Biochemist: Which surface of the target does this nanobody cover? The target is a YacL family protein from Pseudoalteromonas.

Its sequence is: MEYQFIRDPIAGLKVRISDEQALIARWLNEELDKSEVAELVARCHMMTKGQPAWVRLGNEIRFTLNADEALFEAHALFQEGDDISQYADDALELDDHGLVAGCGFEDFVALLMAWQAFIAGK

The starting nanobody is: QVQLQESGGGLVQAGGSLRLSCAVSGIPGNDYSLYWYRQAPGKQRELVAIIFKDGNIRYADSAKGRFTISRDNTKNTVYLQMDNLKPEDTAVYYCNAVAEQLEYWGQGTQVTVSS

Predicted structure:
């Protein structure tokens, strides 16, 4: 997994991740705060095989974690009654890769710990 | 013990309708979010519809305008009304409930849409 941490003077601290895993970057940038990152690092250290998957429902992204992998799933983008033509014209175009992302457990833990160090400031 | 049981699948002609049910036991009525997924042979499982614990509803693009998710808390059952069915809707449909950061799956119900 290739990623880049960015210190933007206006937008703040961000991560950018390559195409197929861009949903993971969106999740880190937009859905977790510092305390949640620290709590999740601790959870990863205690994770063992055979335990039920741990699920976090964010506003836009469902996160599922077990001892083998991390899975990220975008929720459906349309609410009941929404005008779909508005989303098709102005919304980000999402394909199957933009709606689901994932990585192995070890890669996820490495990314999460690197992100924690980055947002802690040095 | 939490259990989910799908029902209401079957064979239907294109343009027809089916109503799927997911009966939930072991979790109180509105204490979970419920996802409908489907998986056609040789394809990855895909999201169809969501009803969140708070009652907010989302649809995948392929389901919008044709499918309706609803919840009956008295029966502890979530429904997926499927109208104007097409052959590409042929799949095994699964319900998935999320409560207290745990997920639970049903065993699936087959939907087959003939042309």
């Amino acid at each position: 997994m290739e990623y880049q941490f960015i210190r933007d003077p206006i937008a703040g601290l961000k991560v950018r991740i390559s195409d197929e895993q861009a949903l993971i970057a969106r999740w880190l940038n937009e859905e977790l705060d510092k305390s949640e990152v620290a709590e999740l690092v601790a959870r990863c250290h205690m994770m063992t095989k055979g335990q039920p998957a741990w699920v976090r429902l964010g506003n836009e992204i469902r996160f599922t974690l077990n001892a083998d992998e991390a899975l990220f799933e975008a929720h459906a983008l349309f609410q009941e009654g929404d005008d779909i033509s508005q989303y098709a014209d102005d919304a980000l175009e999402l394909d199957d890769h933009g709606l689901v992302a994932g990585c192995g457990f070890e890669d996820f833990v490495a990314l999460l710990m690197a992100w924690q160090a980055f947002i802690a400031g040095k | 013990q939490v259990q989910l049981q799908e029902s209401g699948g079957g064979l239907v002609q294109a343009g027809g309708s089916l109503r799927l049910s997911c009966a939930v036991s072991g979790i109180p009525g509105n204490d979970y979010s419920l996802y409908w997924y489907r998986q056609a042979p040789g394809k990855q499982r895909e999201l169809v519809a969501i009803i969140f614990k708070d009652g907010n509803i989302r649809y995948a693009d392929s389901a919008k305008g044709r499918f309706t998710i609803s919840r009956d808390n008295t029966k502890n059952t979530v429904y997926l009304q499927m109208d104007n069915l097409k052959p590409e809707d042929t799949a095994v449909y699964y319900c998935n409930a999320v409560a207290e950061q745990l997920e639970y799956w049903g065993q699936g119900t087959q939907v087959t849409v003939s042309s």

Structural biologist: It covers a stretch of strands bearing both hydrophobic and charged side chains, along with nearby loops and a bit of helix. The structures and binding effects we discuss are a prediction model's presumably sensible guesses, and none is measured. Numbering is sequential along each chain, with no antibody scheme.

At the start, the nanobody's CDR3 lies against target W54, V55, L57 and R62. CDR1 reaches target R62 and H75, while CDR2 meets target H75 and F78 through E80.

Biochemist: What happens with the nanobody replacements S33R in CDR1 and R58L in CDR2?

Structural biologist: Predicted binding is greatly reduced. S33 only grazes target L57, and R58 rests against target Q79. The variant adds a bulky cation at one site and removes one from the other. It has no reliable placement on the target, so its new contacts are unknown.

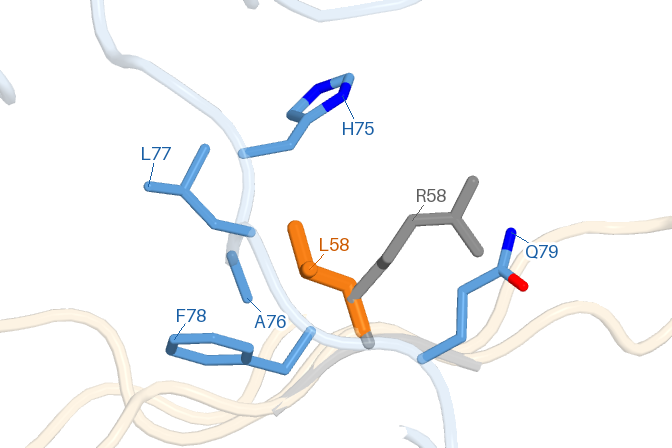
R58L near target H75, L77, F78 and Q79, overlaid on the earlier pose, with the old side chain gray, the new one orange and target residues blue. Throughout, dashed lines are the polar contacts of just the one model drawn; the discussion ignores those that don't recur across predictions.

Biochemist: How about S33N and Y35S in CDR1, with Q101V in CDR3?

Structural biologist: Computed binding falls far below the start, and no dependable pose emerges. Y35 lies against target R62 and H75 and hydrogen-bonds to the histidine, a reach serine probably lacks. Valine also has no side-chain group to replace the hydrogen bond from Q101 to target W54.

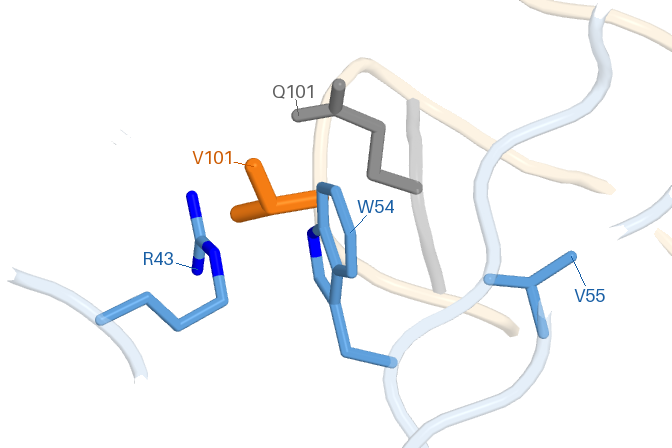
Q101V beside target R43, W54 and V55.

Biochemist: And Y59R in CDR2 together with Q101S?

Structural biologist: Predicted binding is improved. R59 keeps the backbone hydrogen bond with target F78 and makes a salt bridge to target E80, which tyrosine simply leans on. S101 gives up the hydrogen bond to target W54 but still touches it, keeps its backbone pairing with target V55, and adds a hydrogen bond to that backbone. Nanobody K64 loses contact with target F78.

Either the charge pairing or the compact serine could account for the gain. Both carry forward in the best design so far.

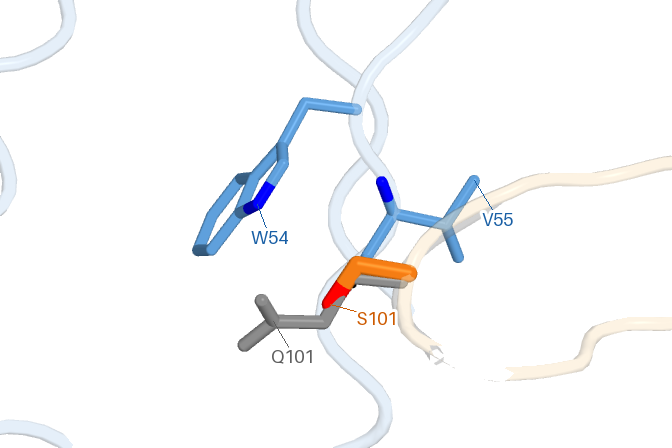
Q101S beside target W54 and V55.

Biochemist: From there, what do S33R, Y35F and S101Y do?

Structural biologist: They are predicted to destabilize the complex severely, leaving its arrangement uncertain. Phenylalanine lacks the hydroxyl that presumably bonds Y35 to target H75. The two serines become much larger residues, which might crowd target L57 at position 33, or target W54 and V55 at position 101.

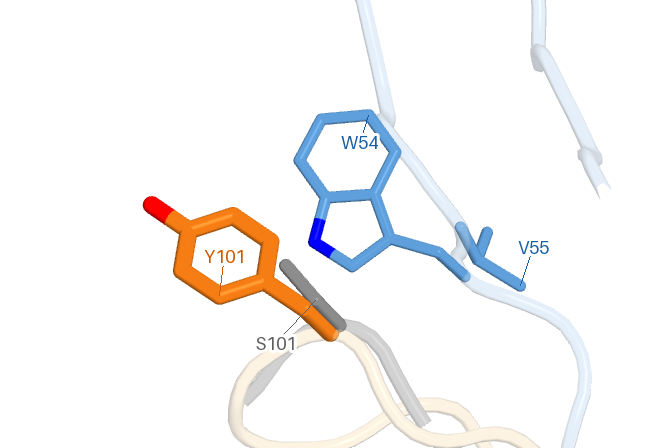
S101Y overlaid on the earlier pose, with target W54 and V55.

Biochemist: What about N30S and D31I in CDR1, plus S101G?

Structural biologist: Computed binding goes down. Positions 30 and 31 have no persistent target contact before or after. G101 retains the backbone pairing with target V55 but loses the additional hydrogen bond and the contact with target W54. Framework Y37 also loses its bond to target E73. This suggests the serine side chain is useful, though the CDR1 replacements could act indirectly.

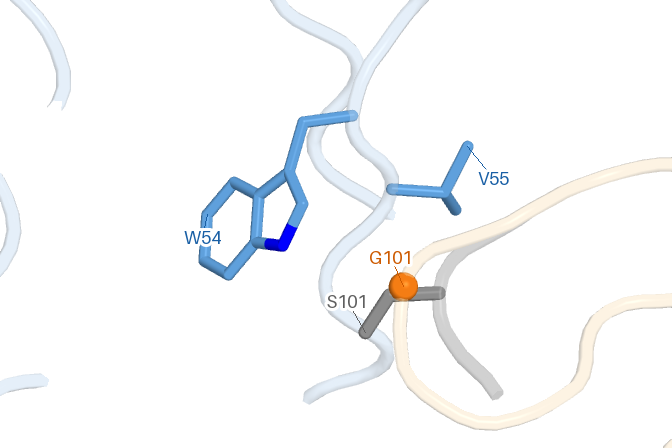
S101G next to target W54 and V55.

Biochemist: Suppose leucine goes into both CDR2 and CDR3, as F52L and V98L?

Structural biologist: That is predicted to be very harmful. F52 sits against target H75, and V98 against target V55 and L57. Leucine is hydrophobic too, but lacks the flat ring of one and is longer than the other. Shape may therefore matter, although there is no trustworthy pose to show how.

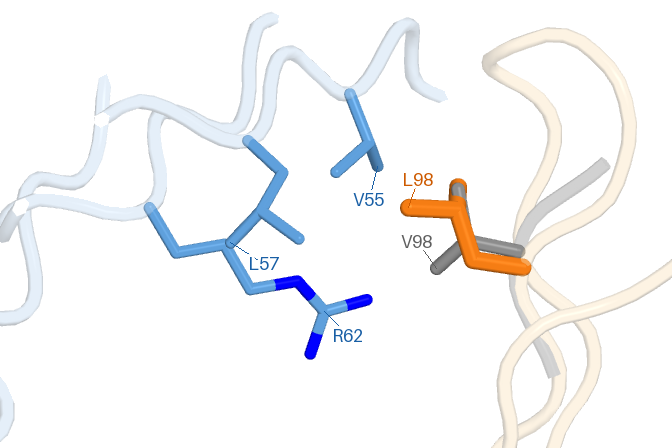
V98L with target V55, L57 and R62.

Biochemist: How does the variant with S33Y, R59V and S101M fare?

Structural biologist: Predicted binding is sharply reduced, and the nanobody finds no clear position. Valine cannot reproduce the salt bridge from R59 to target E80. Tyrosine adds bulk near target L57, while methionine removes a hydroxyl beside target V55. Any of these could contribute.

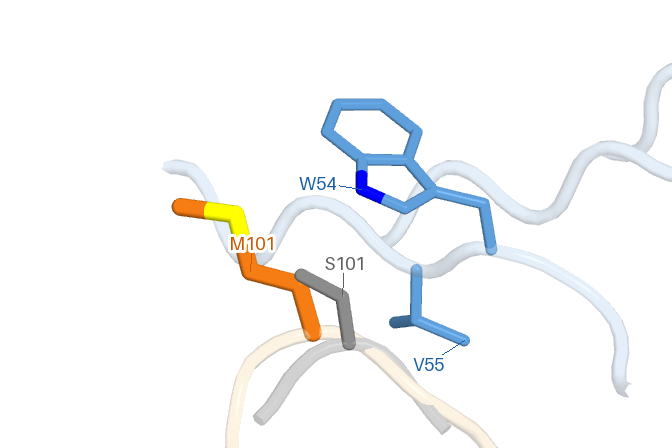
S101M alongside target W54 and V55.

Biochemist: And F52T with E100D in CDR3?

Structural biologist: Computed binding drops steeply. Threonine loses the contact F52 makes with target H75, and position 100 has no lasting contact with either acid. Nanobody I50 also leaves target H75, R58 loses a salt bridge to target E60, and L102 leaves target P52. Removing the ring plausibly loosens the wider interface, but an effect of D100 remains possible.

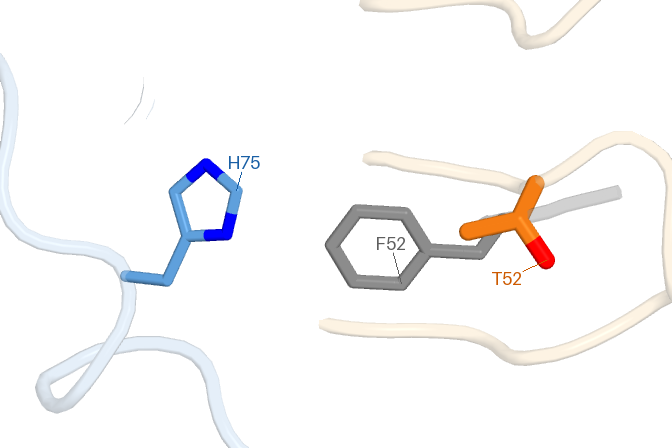
F52T near target H75.

Biochemist: What if S33D and the CDR2 replacement N56S accompany R59Y, which restores the tyrosine?

Structural biologist: The combination is predicted to improve binding, and it becomes the best design so far. Neither D33 nor S56 holds a steady contact. Y59 just brushes target L77, giving up the backbone bond to target F78 and the salt bridge to target E80, so the local contacts don't explain the gain.

The nanobody shifts, however. Its Y35 leaves target L57 and H75 and joins I50 and framework L47 against target F78. Enclosing that hydrophobic ring may outweigh the losses, though I can't assign the shift to one replacement.

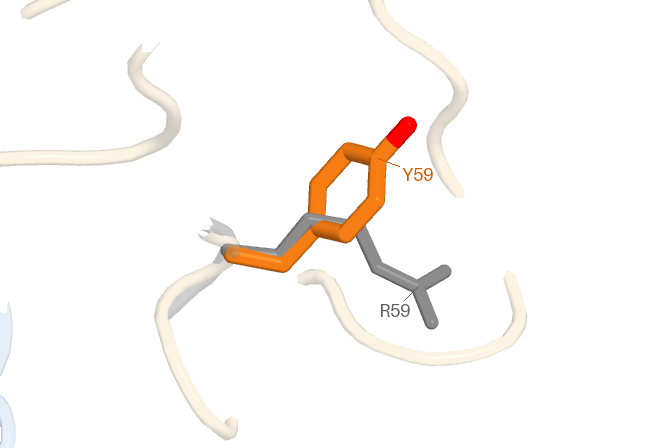
R59Y, with the old nanobody overlaid on the new pose and no target residue close enough to draw.

Biochemist: With D33, S56 and S101 now in place, what about Y59R plus Y104S in CDR3?

Structural biologist: They are predicted to impair binding greatly, with no convincing pose. Serine removes the ring that Y104 sets against target P52. Arginine at 59 belongs to an earlier favorable pair, but in the shifted arrangement it may no longer reach target E80.

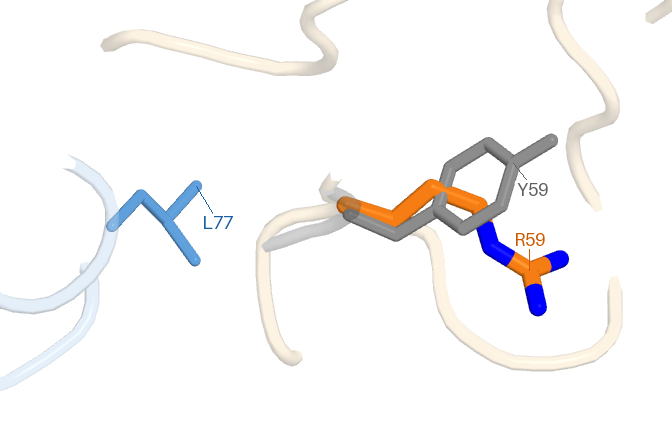
Y59R overlaid on the earlier pose, near target L77.

Biochemist: What do two asparagines do, Y35N and S101N?

Structural biologist: Computed binding goes far down, and the new contacts can't be read reliably. Asparagine is probably too short and polar to span target R62 and F78 as Y35 does. At 101 it is larger than serine and might disturb the backbone pairing with target V55.

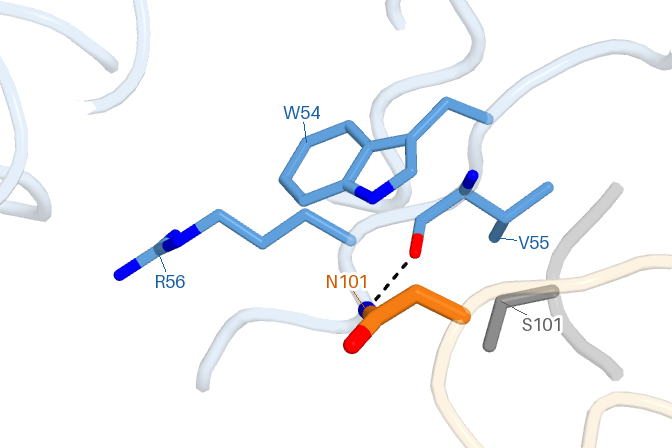
S101N with target W54, V55 and R56.

Biochemist: How about Y35R, Y59P and Y104L?

Structural biologist: Predicted binding is much reduced, without a settled pose. R35 would put a positive charge beside target R62. Proline restricts the backbone near target L77, and leucine takes away the aromatic face against target P52.

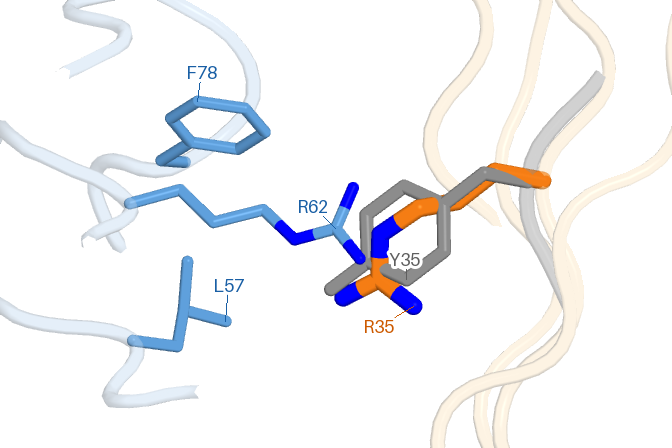
Y35R overlaid on the earlier pose, among target L57, R62 and F78.

Biochemist: And the opposite charge, Y35D, again with Y104L?

Structural biologist: This too is predicted to be very harmful, and the docking is unclear. Aspartate might seem a partner for target R62, but it offers little surface to cover target F78. Since both variants share Y104L, neither isolates position 35.

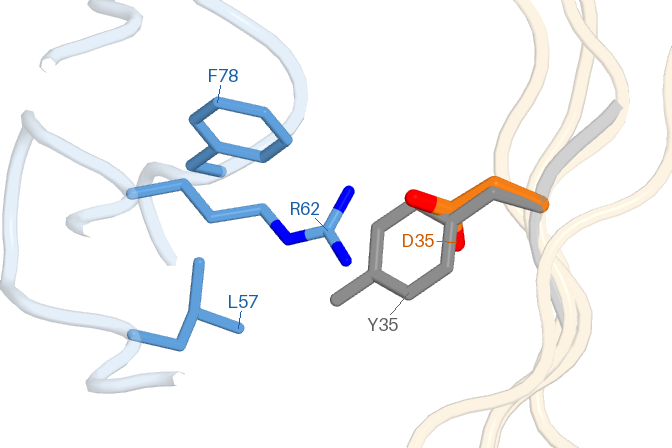
Y35D overlaid on the earlier pose, among target L57, R62 and F78.

Biochemist: What comes of R58I, Y59G and Y104H?

Structural biologist: They are predicted to destabilize the complex strongly. R58 lies against target L77, with Y59 at its edge. A branched isoleucine followed by a flexible glycine could reshape that segment, and histidine may cover target P52 less well than tyrosine. With no credible pose, these remain inferences.

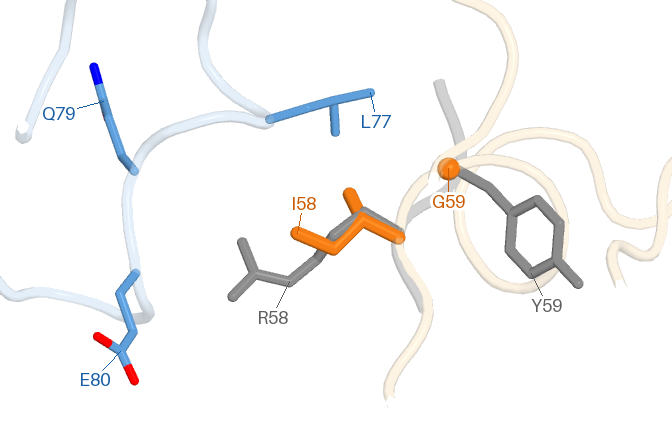
R58I and Y59G overlaid on the earlier pose, near target L77, Q79 and E80.

Biochemist: What about F52Y with E103L in CDR3?

Structural biologist: Computed binding goes down markedly. L103 keeps the backbone bond with target A53 and still touches target V55, but loses the packing against A53 and the salt bridge to target R62. Nanobody Y35 also parts from that arginine. Meanwhile, F52 rests on target L57, whereas Y52 only skims target L77. Both charge pairing and hydrophobic contact seem to suffer.

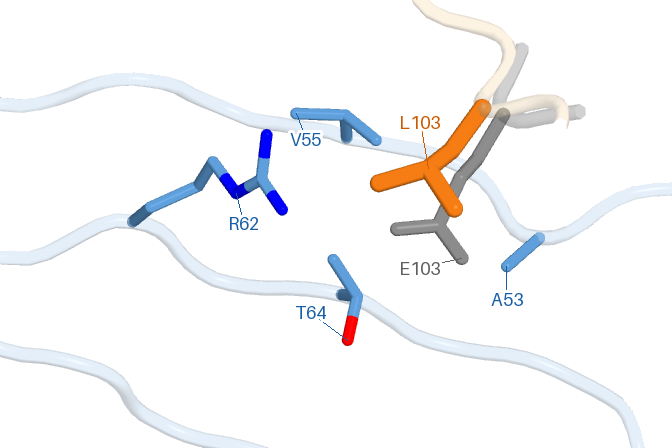
E103L with target A53, V55, R62 and T64.

Biochemist: And F52H, Y59K and V98L together?

Structural biologist: They are predicted to impair binding severely, and no well-defined complex results. Histidine is a more polar partner for target L57, lysine brings charge near target L77, and leucine may crowd target V55. Both variants containing V98L also replace F52, so those effects stay entangled.

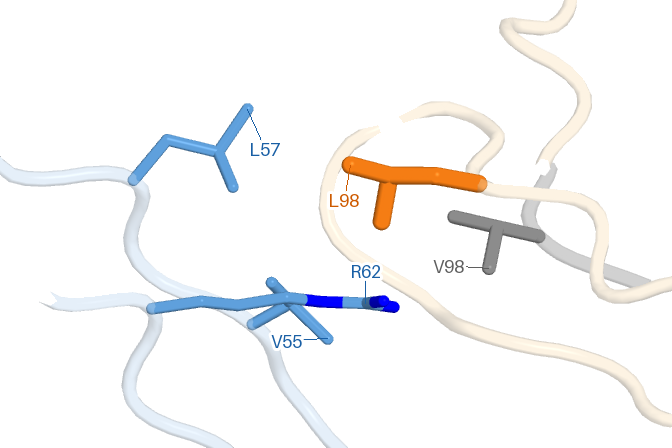
V98L beside target V55, L57 and R62.

Biochemist: What happens with R58S and the CDR3 replacement N96R?

Structural biologist: Predicted binding is heavily reduced, with the placement left in doubt. N96 hydrogen-bonds to target R62, and an arginine there would probably crowd and repel that partner. Serine at 58 also removes most of the side chain that meets target L77.

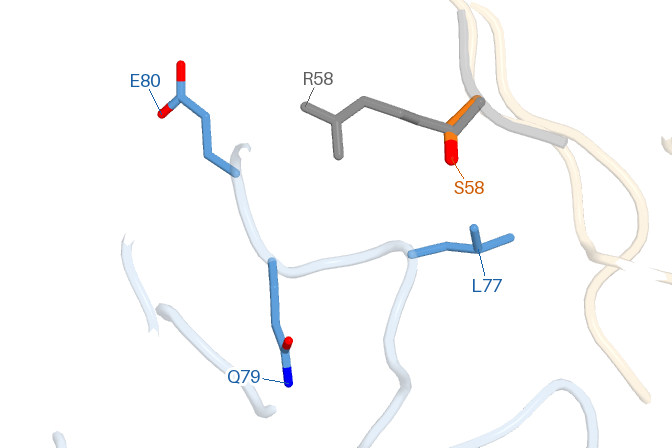
R58S overlaid on the earlier pose, near target L77, Q79 and E80.

Biochemist: How do S101H and E103Q compare with the best design so far?

Structural biologist: Computed binding is far lower. H101 touches target W54 and V55 and keeps the backbone pairing. Q103 still touches target V55, but loses target A53 and trades the salt bridge to target R62 for a hydrogen bond.

The pose also shifts. Nanobody Y35, L47 and I50 leave target F78, while I50 and F52 meet target H75 and D33 meets target L57. These new contacts apparently don't repay the lost charge pair and hydrophobic cluster.

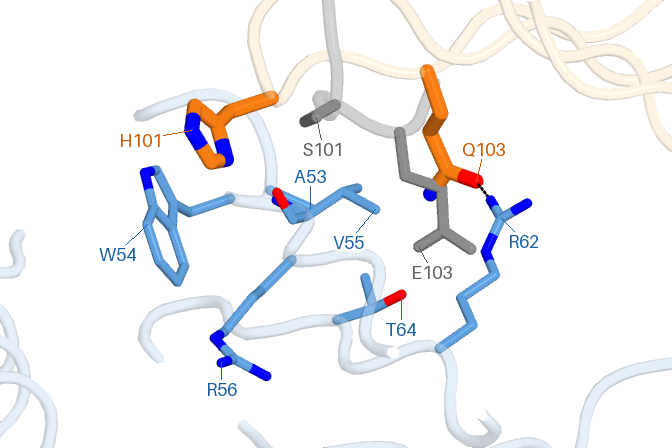
E103Q and S101H with target A53, W54, V55 and R62.

Biochemist: And S101Q with its CDR3 neighbor L102V?

Structural biologist: The pair is predicted to be very harmful, and gives no reliable pose. S101 and L102 both lie against target W54, so lengthening one and shortening the other may spoil that fit. Glutamine is accommodated in the starting design, which cautions against blaming it alone.

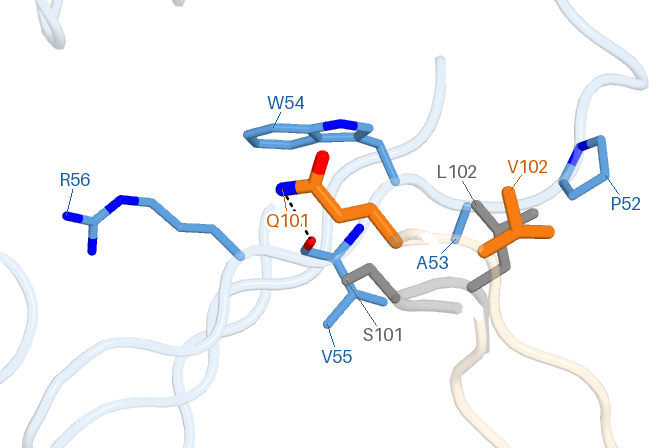
S101Q and L102V beside target P52 through R56.

Biochemist: Which design comes out best overall?

Structural biologist: The one carrying S33D, N56S and Q101S, with the original tyrosine back at 59. Its predicted binding is greatly improved over the start, although the modelled interface is only moderately certain.

Its sequence is: QVQLQESGGGLVQAGGSLRLSCAVSGIPGNDYDLYWYRQAPGKQRELVAIIFKDGSIRYADSAKGRFTISRDNTKNTVYLQMDNLKPEDTAVYYCNAVAESLEYWGQGTQVTVSS

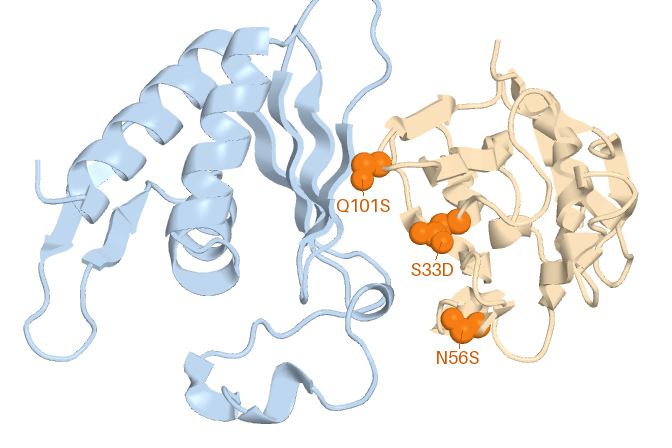
The whole final complex, with the target pale blue, the nanobody pale orange and side chains that differ from the start as orange spheres.

Biochemist: So what does this target want from a binder?

Structural biologist: The predictions favor a CDR3 that pairs its backbone with target A53 and V55, through E103 and S101. Around those bonds, they favor a small polar residue at 101 and leucine at 102 against target W54, compact V98 on target V55, and aromatic Y104 on target P52.

Target R62 is best served by a negative charge at 103, hydrogen bonds from N96 and Y37, and the ring of Y35, with Y37 also bonding to target E73. Hydrophobic Y35, L47 and I50 gather on target F78, while F52 covers target L57 and the long R58 side chain lies on target L77.

Every variant combines replacements, so single-position preferences are inferred. With that limit, the predictions argue against removing the rings at 35, 52 and 104, neutralizing 103, enlarging 98 or 101, and placing positive charge beside target R62.